# Tuning a minibinder against a cyclic nucleotide-binding domain

Target sequence: MYLHTLVGGLPHAERAALVQASELRSYGCDETVLATGEWTDRLYCVASGLLRVVVQGRSSSGDVTTDLIRQDEFFLGPSLSESRYRARQTLVAAQPSSVYLVPVSAMRGLCEQHPQVAVKLLGAAIKRMSAMRGQLRRDAVPALCS

Starting binder: MTLLEQFEAYIARVRREPRLTREIIRDLIIQSFRYLERLGDRGASDAEKQRLHALASPQFYRAAAQ

Predicted complex (target, then binder):
């Protein structure tokens, strides 16, 4: 795993330690990576493939895709304020994907040692929130699993 | 003050710090992600999203680039 946009300037030993603390998992098309309501102590970084962020539609039976998480991007979840959090959104593989499950505690520790990582991570989280839509247009969500 | 105004004020205070110590960085991560969680739960208007975008760019990178 090389989270090059967040950690690219760090010494090899620091990057290797983060990778060593992380688990790499494979997901098939339409497989759930993280379910709403699930407790987790991990951040999710796409090594390959594509994830979509899904929320329950208000009054309809359909789920709504509100965001896409691409290679080398993180799903940051709702909080890094604690070492674990309850998922408020569901992550689903939009195509066959490999995902690093990065411990929140490891990322927080790295941020405390390297301020530039903290700033980049927070910037990425803010940018993702500012770009989020109530519903993505149909042509913006790839139909890769049909 | 609105939730977004509170977050903006917090970041302005962090930006005035002459140095980002470990303690300041710990607090920055904790508080900022709490603000983001609350803003996400409430929802943000297009105008608020623009203010959030501006908040991410120059203020954070200036302090860390030192």
């Amino acid at each position: 795993m090389y989270l090059h946009t967040l950690v690219g300037g760090l010494p090899h030993a620091e990057r290797a330690a983060l990778v060593q603390a992380s688990e790499l998992r494979s997901y098939g098309c339409d497989e759930t990576v993280l379910a709403t309501g699930e407790w987790t102590d991990r951040l999710y970084c796409v090594a390959s493939g594509l994830l979509r962020v899904v929320v329950q539609g208000r009054s309809s039976s359909g789920d709504v895709t509100t965001d896409l998480i691409r290679q080398d991007e993180f799903f940051l979840g709702p909080s890094l304020s604690e070492s674990r959090y309850r998922a408020r959104q569901t992550l689903v593989a939009a195509q066959p994907s490999s995902v690093y499950l990065v411990p929140v505690s490891a990322m927080r520790g790295l941020c405390e040692q390297h301020p530039q990582v903290a700033v980049k991570l927070l910037g990425a989280a803010i940018k993702r929130m500012s770009a989020m839509r109530g519903q993505l247009r149909r042509d913006a969500v790839p139909a890769l699993c049909s | 003050m609105t939730l977004l105004e509170q977050f903006e004020a917090y970041i302005a205070r962090v930006r005035r710090e002459p140095r980002l110590t470990r303690e300041i960085i710990r607090d920055l991560i904790i508080q900022s992600f709490r603000y983001l969680e609350r803003l996400g739960d409430r929802g943000a208007s297009d105008a608020e999203k623009q203010r959030l975008h501006a908040l991410a760019s120059p203020q954070f990178y200036r302090a860390a680039a030192q």

The target is a cyclic nucleotide-binding domain protein from Variovorax. The site is a helical stretch from Arg108 to Arg133, flanked by loop residues including Pro78, Leu80, Ser81 and Arg88. The 66-residue binder meets it mainly through helices 2 and 3.

Structures and outcomes here are not measurements but in silico predictions, based on how a model rates the interface. Every substitution is in the binder, and each variant is compared with the parent sequence, the best design so far.

## Leu20Ile + Ser32Glu

Problem: What follows from an isomer swap in a loop and an acid in helix 2?

Solution: The variant ranks far lower, with no reliable pose. In the parent, Leu20 grazes target Pro115 and Ser32 rests on target Leu122. A charge against that leucine may be costly, though the substitutions are not separated.

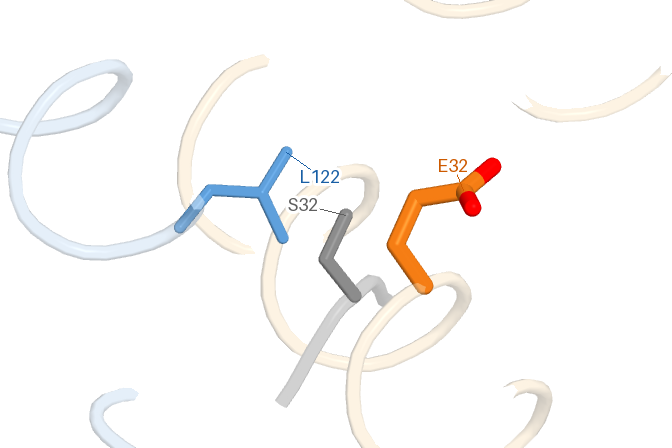
Ser32Glu beside target Leu122, with the old side chain gray, the new one orange and target residues blue. Here and below, any dashes link polar atoms that lie close in one sampled model; only those that persist from model to model count as bonds in the text.

## Arg26Lys + Leu52Met + Phe60Trp

Problem: How do conservative changes in helices 2 and 3 fare?

Solution: The ranking is essentially unchanged, and the parent stays. Lys26 still touches target Glu112 but loses the salt bridge. Met52 keeps target Met129 without Ile126, and Trp60 keeps target Val119 without Leu122. Preserved chemical character may cushion these losses.

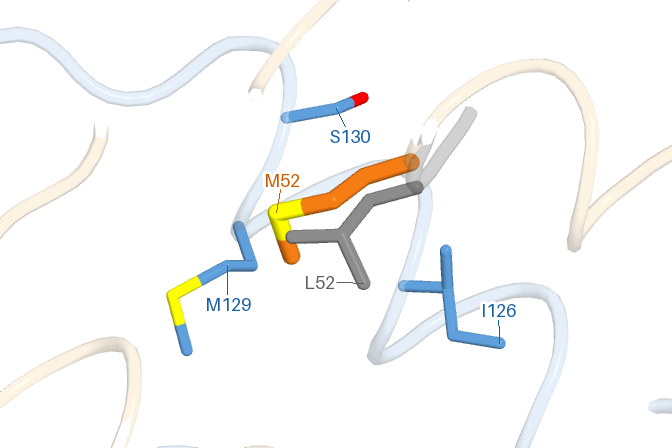
Leu52Met with target Ile126, Met129 and Ser130.

## Phe7Tyr + Leu20Lys + Leu39Arg

Problem: What if hydrophobic residues in helix 1, the loop and helix 2 become more polar?

Solution: The calculation strongly disfavors this and cannot place the binder confidently. Phe7 originally contacts target Ile126, while Leu20 and Leu39 skim target Pro115 and Met129. Polar groups may suit these nonpolar neighbours poorly, or disturb the binder's fold.

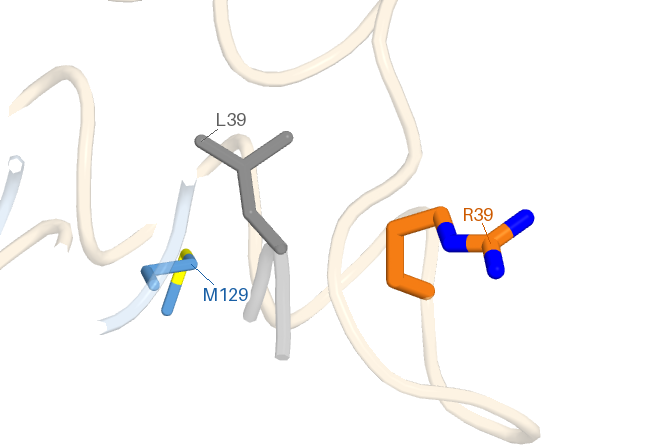
Leu39Arg near target Met129, with the variant laid onto the earlier pose.

## Thr21Ser + Lys49Met

Problem: What comes of trimming a loop residue and removing a charge from helix 3?

Solution: The variant underperforms in silico. Position 21 has no lasting target contact either way. Met49 lies against target Met129, Ser130 and Arg133, but lacks the lysine's hydrogen bond to the target Met132 backbone. Binder Ala44 and Asp46 gain polar links to Arg133, while contacts with target Val119, Leu122 and Ala125 are lost, apparently a poor trade.

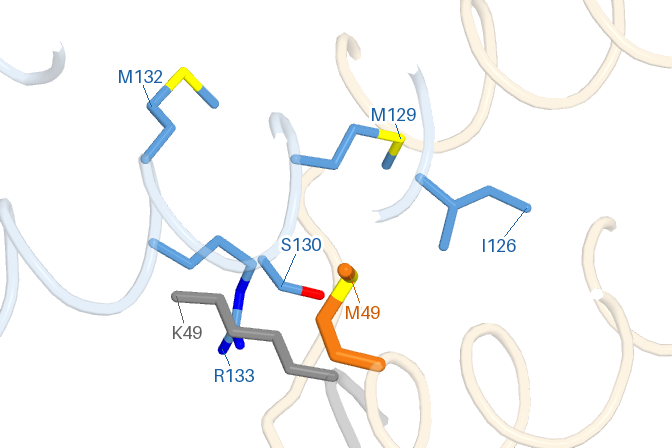
Lys49Met with target Ile126, Met129, Ser130, Met132 and Arg133.

## Asp41Pro + Ala64Leu

Problem: How does a proline ending helix 2 combine with a larger residue late in helix 3?

Solution: Predicted binding diminishes sharply, and no dependable pose emerges. Proline cannot reproduce Asp41's salt bridge to target Arg88, and leucine may crowd target Val119, which Ala64 touches. Either could be responsible.

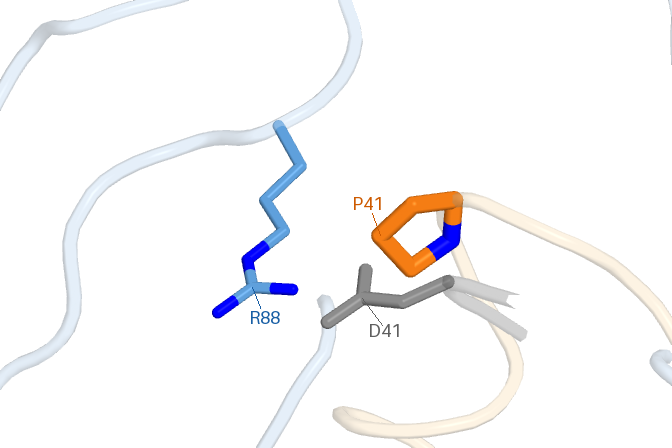
Asp41Pro near target Arg88, with the variant laid onto the earlier pose.

## Ser32Trp + Lys49Asn

Problem: What happens with a large ring in helix 2 and a short amide in helix 3?

Solution: This pair ranks far lower, and its placement is uncertain. Tryptophan may be too bulky where Ser32 meets target Leu122, and asparagine may fall short of the target Met132 backbone that Lys49 reaches.

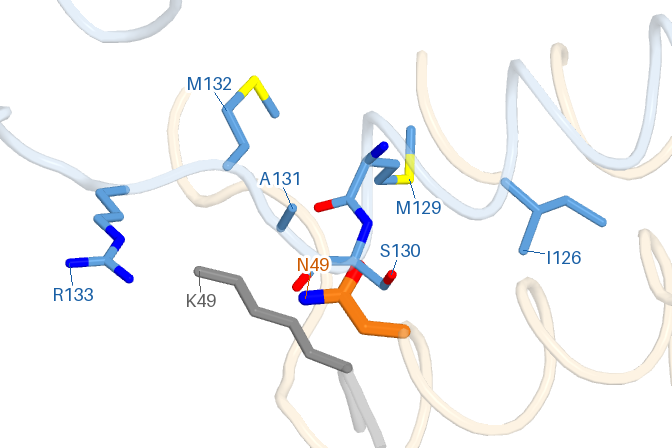
Lys49Asn near target Ile126 and Met129 through Arg133, with the variant laid onto the earlier pose.

## Ile25Leu + Ser57Ala

Problem: What do an isomer swap in helix 2 and a lost hydroxyl in helix 3 do?

Solution: The variant is predicted to boost binding greatly and becomes the parent sequence. Leu25 adds target Glu112 to its Pro115 contact. Ala57 settles against target Val119, whereas serine had no stable partner; a methyl group plausibly suits valine better.

The pose also shifts. Binder Phe33 trades target Ala125 for Leu121, Ile29 trades target Ala118 for Glu112, and Asp46 gains a hydrogen bond to target Ser130. Neither substitution can take sole credit.

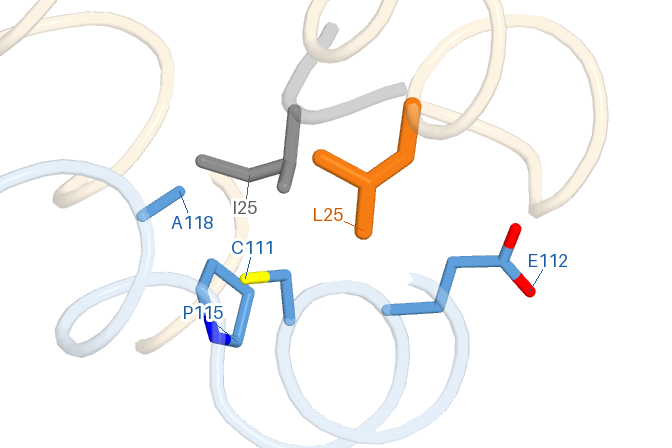
Ile25Leu with target Cys111, Glu112, Pro115 and Ala118.

## Arg22Val + Ile29Leu + Arg34Val

Problem: How does helix 2 respond to losing two arginines and swapping an isoleucine?

Solution: It ranks about level, so the parent stays. Val22 gives up the salt bridge to target Glu112. Leu29 keeps target Cys111 and exchanges Leu80 and Glu112 for Arg108. Position 34 remains on the fringe of target Ser79 and Ser81. Neither arginine seems essential.

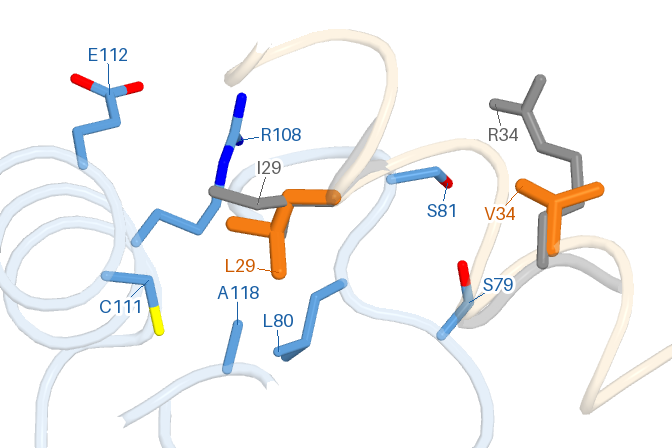
Ile29Leu + Arg34Val with target Ser79 through Ser81, Arg108, Cys111, Glu112 and Ala118.

## Arg22His + Tyr61Phe

Problem: What about an imidazole in helix 2 and one less hydroxyl in helix 3?

Solution: The calculation has no real preference, and the parent stays. His22 loses target Glu112, again suggesting a dispensable salt bridge. Phe61 meets target Val119 as tyrosine does.

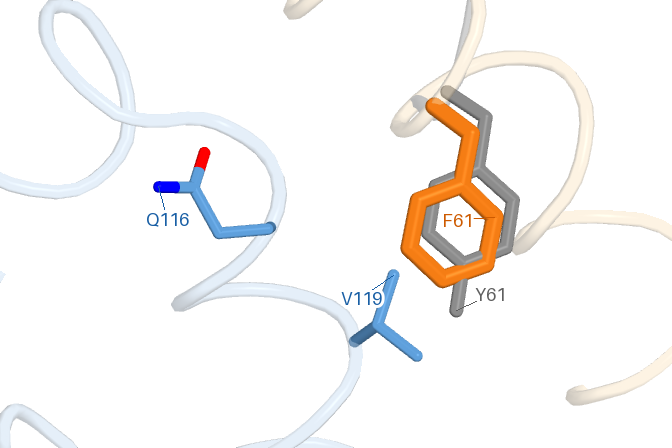
Tyr61Phe with target Gln116 and Val119.

## Leu36Tyr + Asp41Leu + Ala56Lys

Problem: What results from larger side chains in both helices, with an acid removed?

Solution: The variant is heavily disfavored by the calculation, with no convincing pose. Leu36 nestles against target Ala125, Ile126 and Met129, where tyrosine may not fit. Leucine cannot replace Asp41's salt bridge to target Arg88, and lysine brings charge where Ala56 brushes target Leu122.

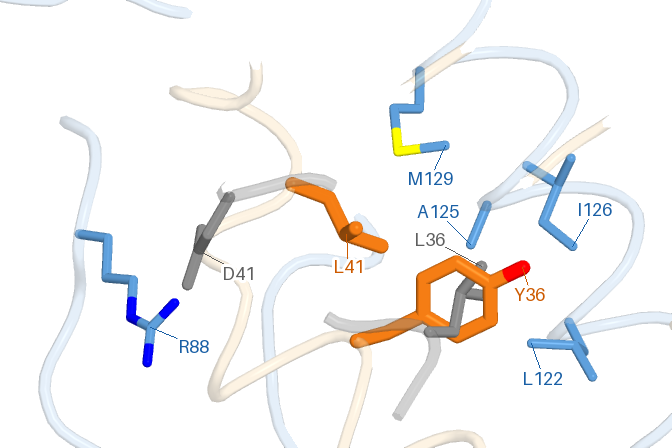
Leu36Tyr + Asp41Leu with target Arg88, Leu122, Ala125, Ile126 and Met129.

## Ser32Met + Phe60His

Problem: How do a longer residue in helix 2 and a polar ring in helix 3 fare?

Solution: They fall far below the parent in silico, without a trustworthy pose. Methionine may overfill Ser32's space beside target Leu122. Histidine probably makes a poorer cover than Phe60 for nonpolar target Pro115, Ala118 and Val119.

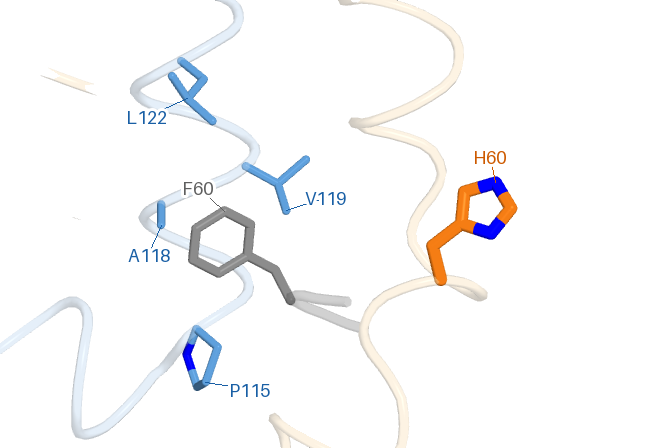
Phe60His near target Pro115, Ala118, Val119 and Leu122, with the variant laid onto the earlier pose.

## Phe33Tyr + His53Asp

Problem: What follows from adding a hydroxyl in helix 2 and an acid in helix 3?

Solution: Binding is predicted to diminish greatly. The pose shifts, and Tyr33 leaves target Leu121 and Leu122 for Leu76, Ser79 and Ala125, keeping Leu80. Asp53 pairs with target Lys127 but loses histidine's contacts with Leu122 and Ile126 and its hydrogen bond to the Val119 backbone. The new salt bridge seems insufficient compensation.

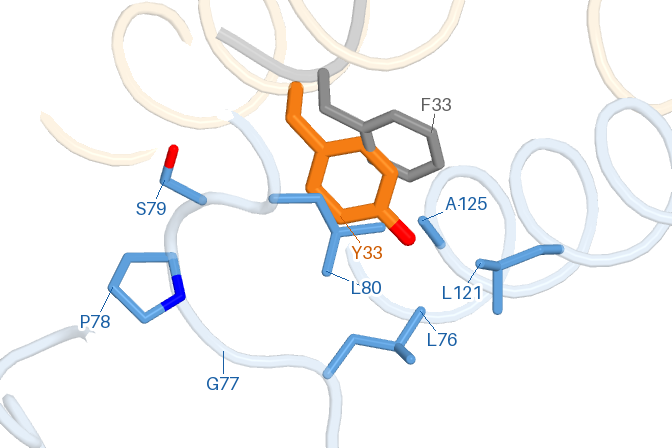
Phe33Tyr with target Leu76 through Leu80, Leu121 and Ala125.

## Leu36Ile + Lys49Val + Phe60Trp

Problem: What do β-branched residues in both helices do alongside a larger ring?

Solution: The variant ranks far lower. Ile36 adds target Leu122, Val49 keeps target Ile126 and Met129, and Trp60 exchanges target Pro115 for Leu122, which explains little. Losses elsewhere may matter more: the hydrogen bonds from binder Asp46 and His53 vanish, as does Ala57's contact with target Val119.

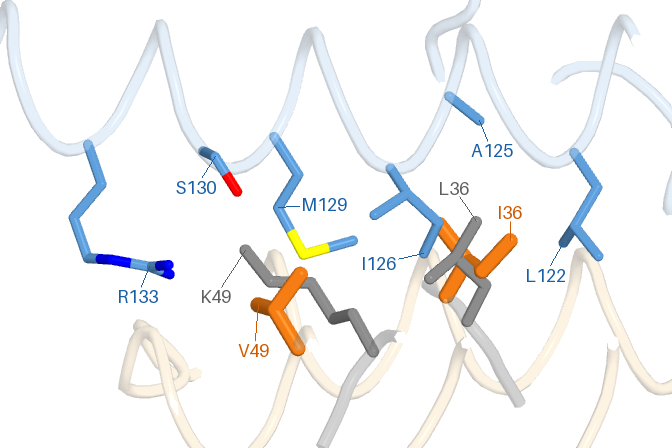
Leu36Ile + Lys49Val with target Leu122, Ala125, Ile126, Met129, Ser130 and Arg133.

## Arg26Lys + Phe33Leu + Arg34Pro

Problem: How does helix 2 take a different base, a lost ring and a proline?

Solution: The calculation strongly disfavors the set and finds no secure pose. Lys26, at the contact with target Glu112, was tolerated earlier. More likely, leucine underfills Phe33's place among target Leu80, Leu121 and Leu122, or proline distorts the helix.

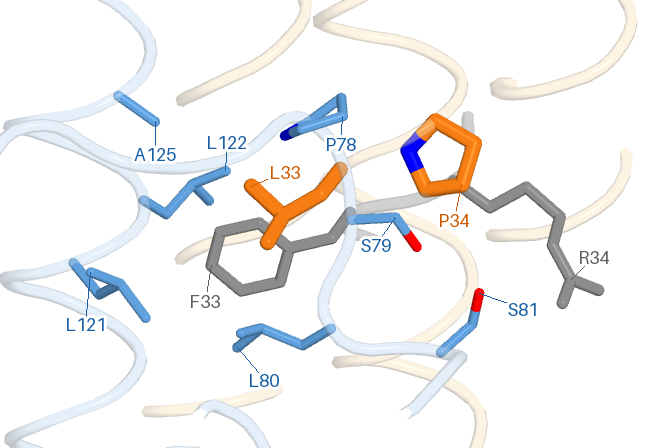
Phe33Leu + Arg34Pro with target Pro78 through Ser81, Leu121, Leu122 and Ala125.

## Leu25Ile + Ile30Thr + Glu37Arg

Problem: What comes of a reversion, a new hydroxyl and a charge reversal in helix 2?

Solution: The variant outperforms the parent in silico and replaces it. Ile25 keeps target Pro115 but drops Glu112. Thr30 exchanges contact with target Ser81 for a hydrogen bond to Arg108, a possible source of the gain. Arg37 keeps target Pro78, but its positive charge now lies near Arg88, where glutamate formed a salt bridge. It may simply be carried along by the other changes.

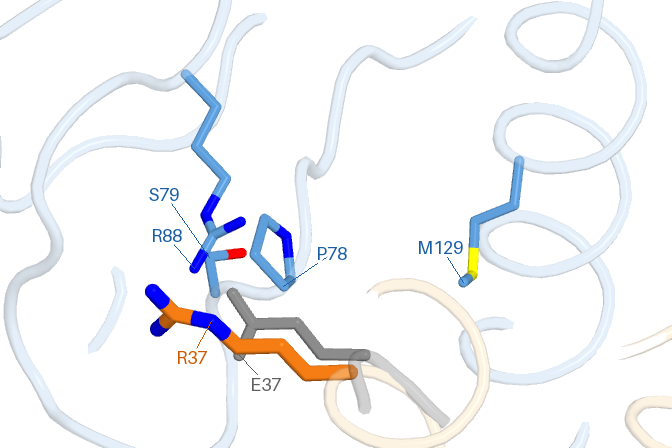
Glu37Arg with target Pro78, Ser79, Arg88 and Met129.

## Ala57Glu + Tyr61Arg

Problem: What happens when helix 3 gains opposite charges a turn apart?

Solution: Predicted binding holds steady, and the parent stays. Glu57 still touches target Val119, so alanine is not the only residue that fits. Arg61 lets go of target Gln116 and Val119, suggesting that the tyrosine is dispensable.

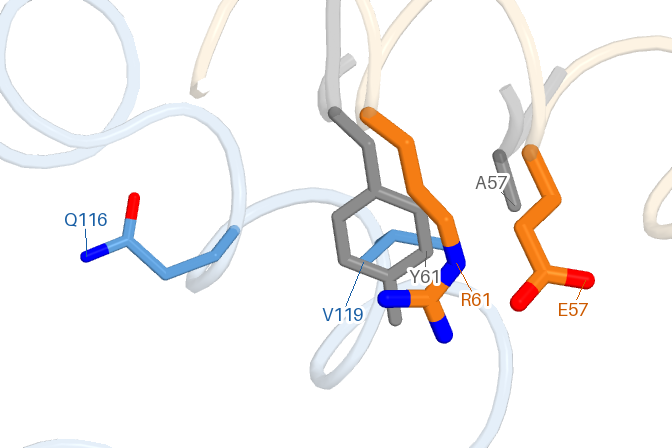
Ala57Glu + Tyr61Arg with target Gln116 and Val119.

## Ala56Gly + Ala63Val

Problem: What if one helix 3 alanine shrinks and another grows?

Solution: The variant ranks lower. Position 56 stays marginal, moving from target Leu122 toward Gly123 and Ile126, and Val63 loses alanine's contact with target Pro115. Binder Phe33 also loses target Leu121, and Asp46 its hydrogen bond to target Ser130. Both new residues favor helices less than alanine, which may contribute.

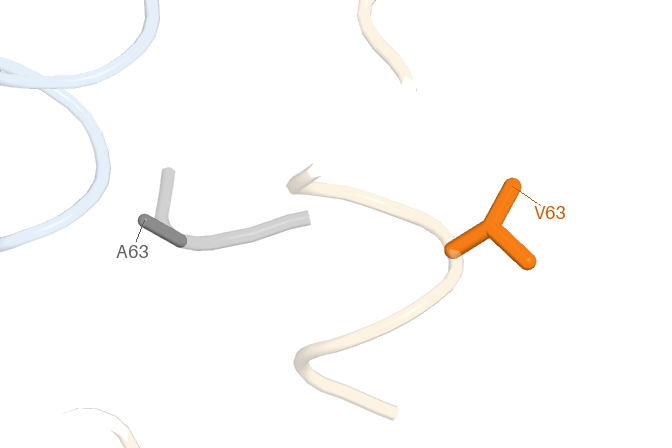
Ala63Val, with the old binder laid onto the new pose and no target residue close enough to draw.

## Lys49Leu + Pro58Ala

Problem: How does helix 3 fare without a lysine and a proline?

Solution: The two rank about equally, so the parent stays. Leu49 keeps target Ile126 and Met129 and removes a like charge near Arg133, with no evident net benefit. Position 58 stays clear of the target.

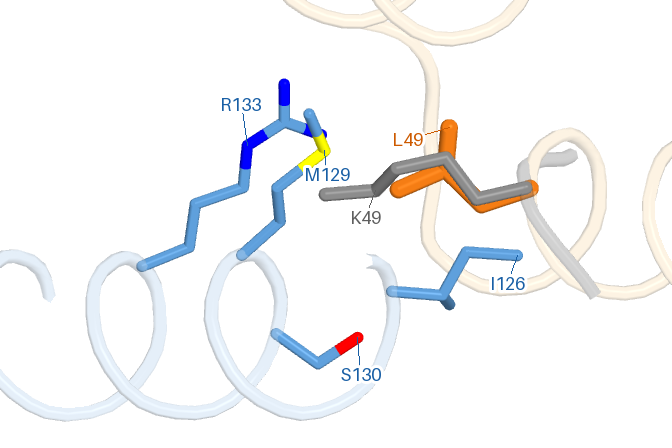
Lys49Leu with target Ile126, Met129, Ser130 and Arg133.

## What the target wants from a binder

The best design carries Ile30Thr + Glu37Arg + Ser57Ala and ranks far above the start, with a confidently predicted interface.

Final sequence: MTLLEQFEAYIARVRREPRLTREIIRDLITQSFRYLRRLGDRGASDAEKQRLHALAAPQFYRAAAQ

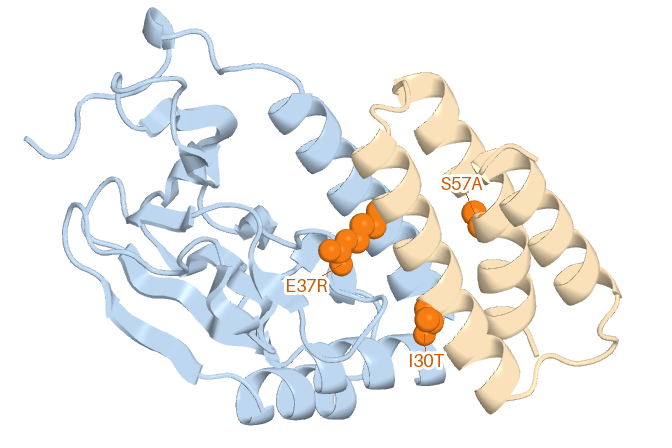
The final complex, with the target pale blue, the binder pale orange and side chains that differ from the start as orange spheres.

The predictions favor hydrophobic coverage of the target's helical face. Binder Phe33 sits among target Leu80, Leu121 and Leu122, Leu36 meets Ile126 and Met129, and Phe60 covers Pro115, Ala118 and Val119. Aliphatic residues at binder positions 25 and 29 meet target Pro115 and Cys111, while Ala57 adjoins Val119. Small Ser32 appears to suit target Leu122.

Polar links accompany this core: binder His53 to the target Val119 backbone, Asp41 to Arg88, Asp46 to Ser130 and Arg133, Thr30 to Arg108, and Arg26 to Glu112. Binder positions 22 and 61 appear permissive, and position 49 accepts lysine or leucine.

The predictions disfavor variants that enlarge Ser32, make Phe33 or Phe60 more polar, replace Leu36, Asp41 or His53, or put proline in helix 2. Because every variant combines substitutions, these preferences remain inferences.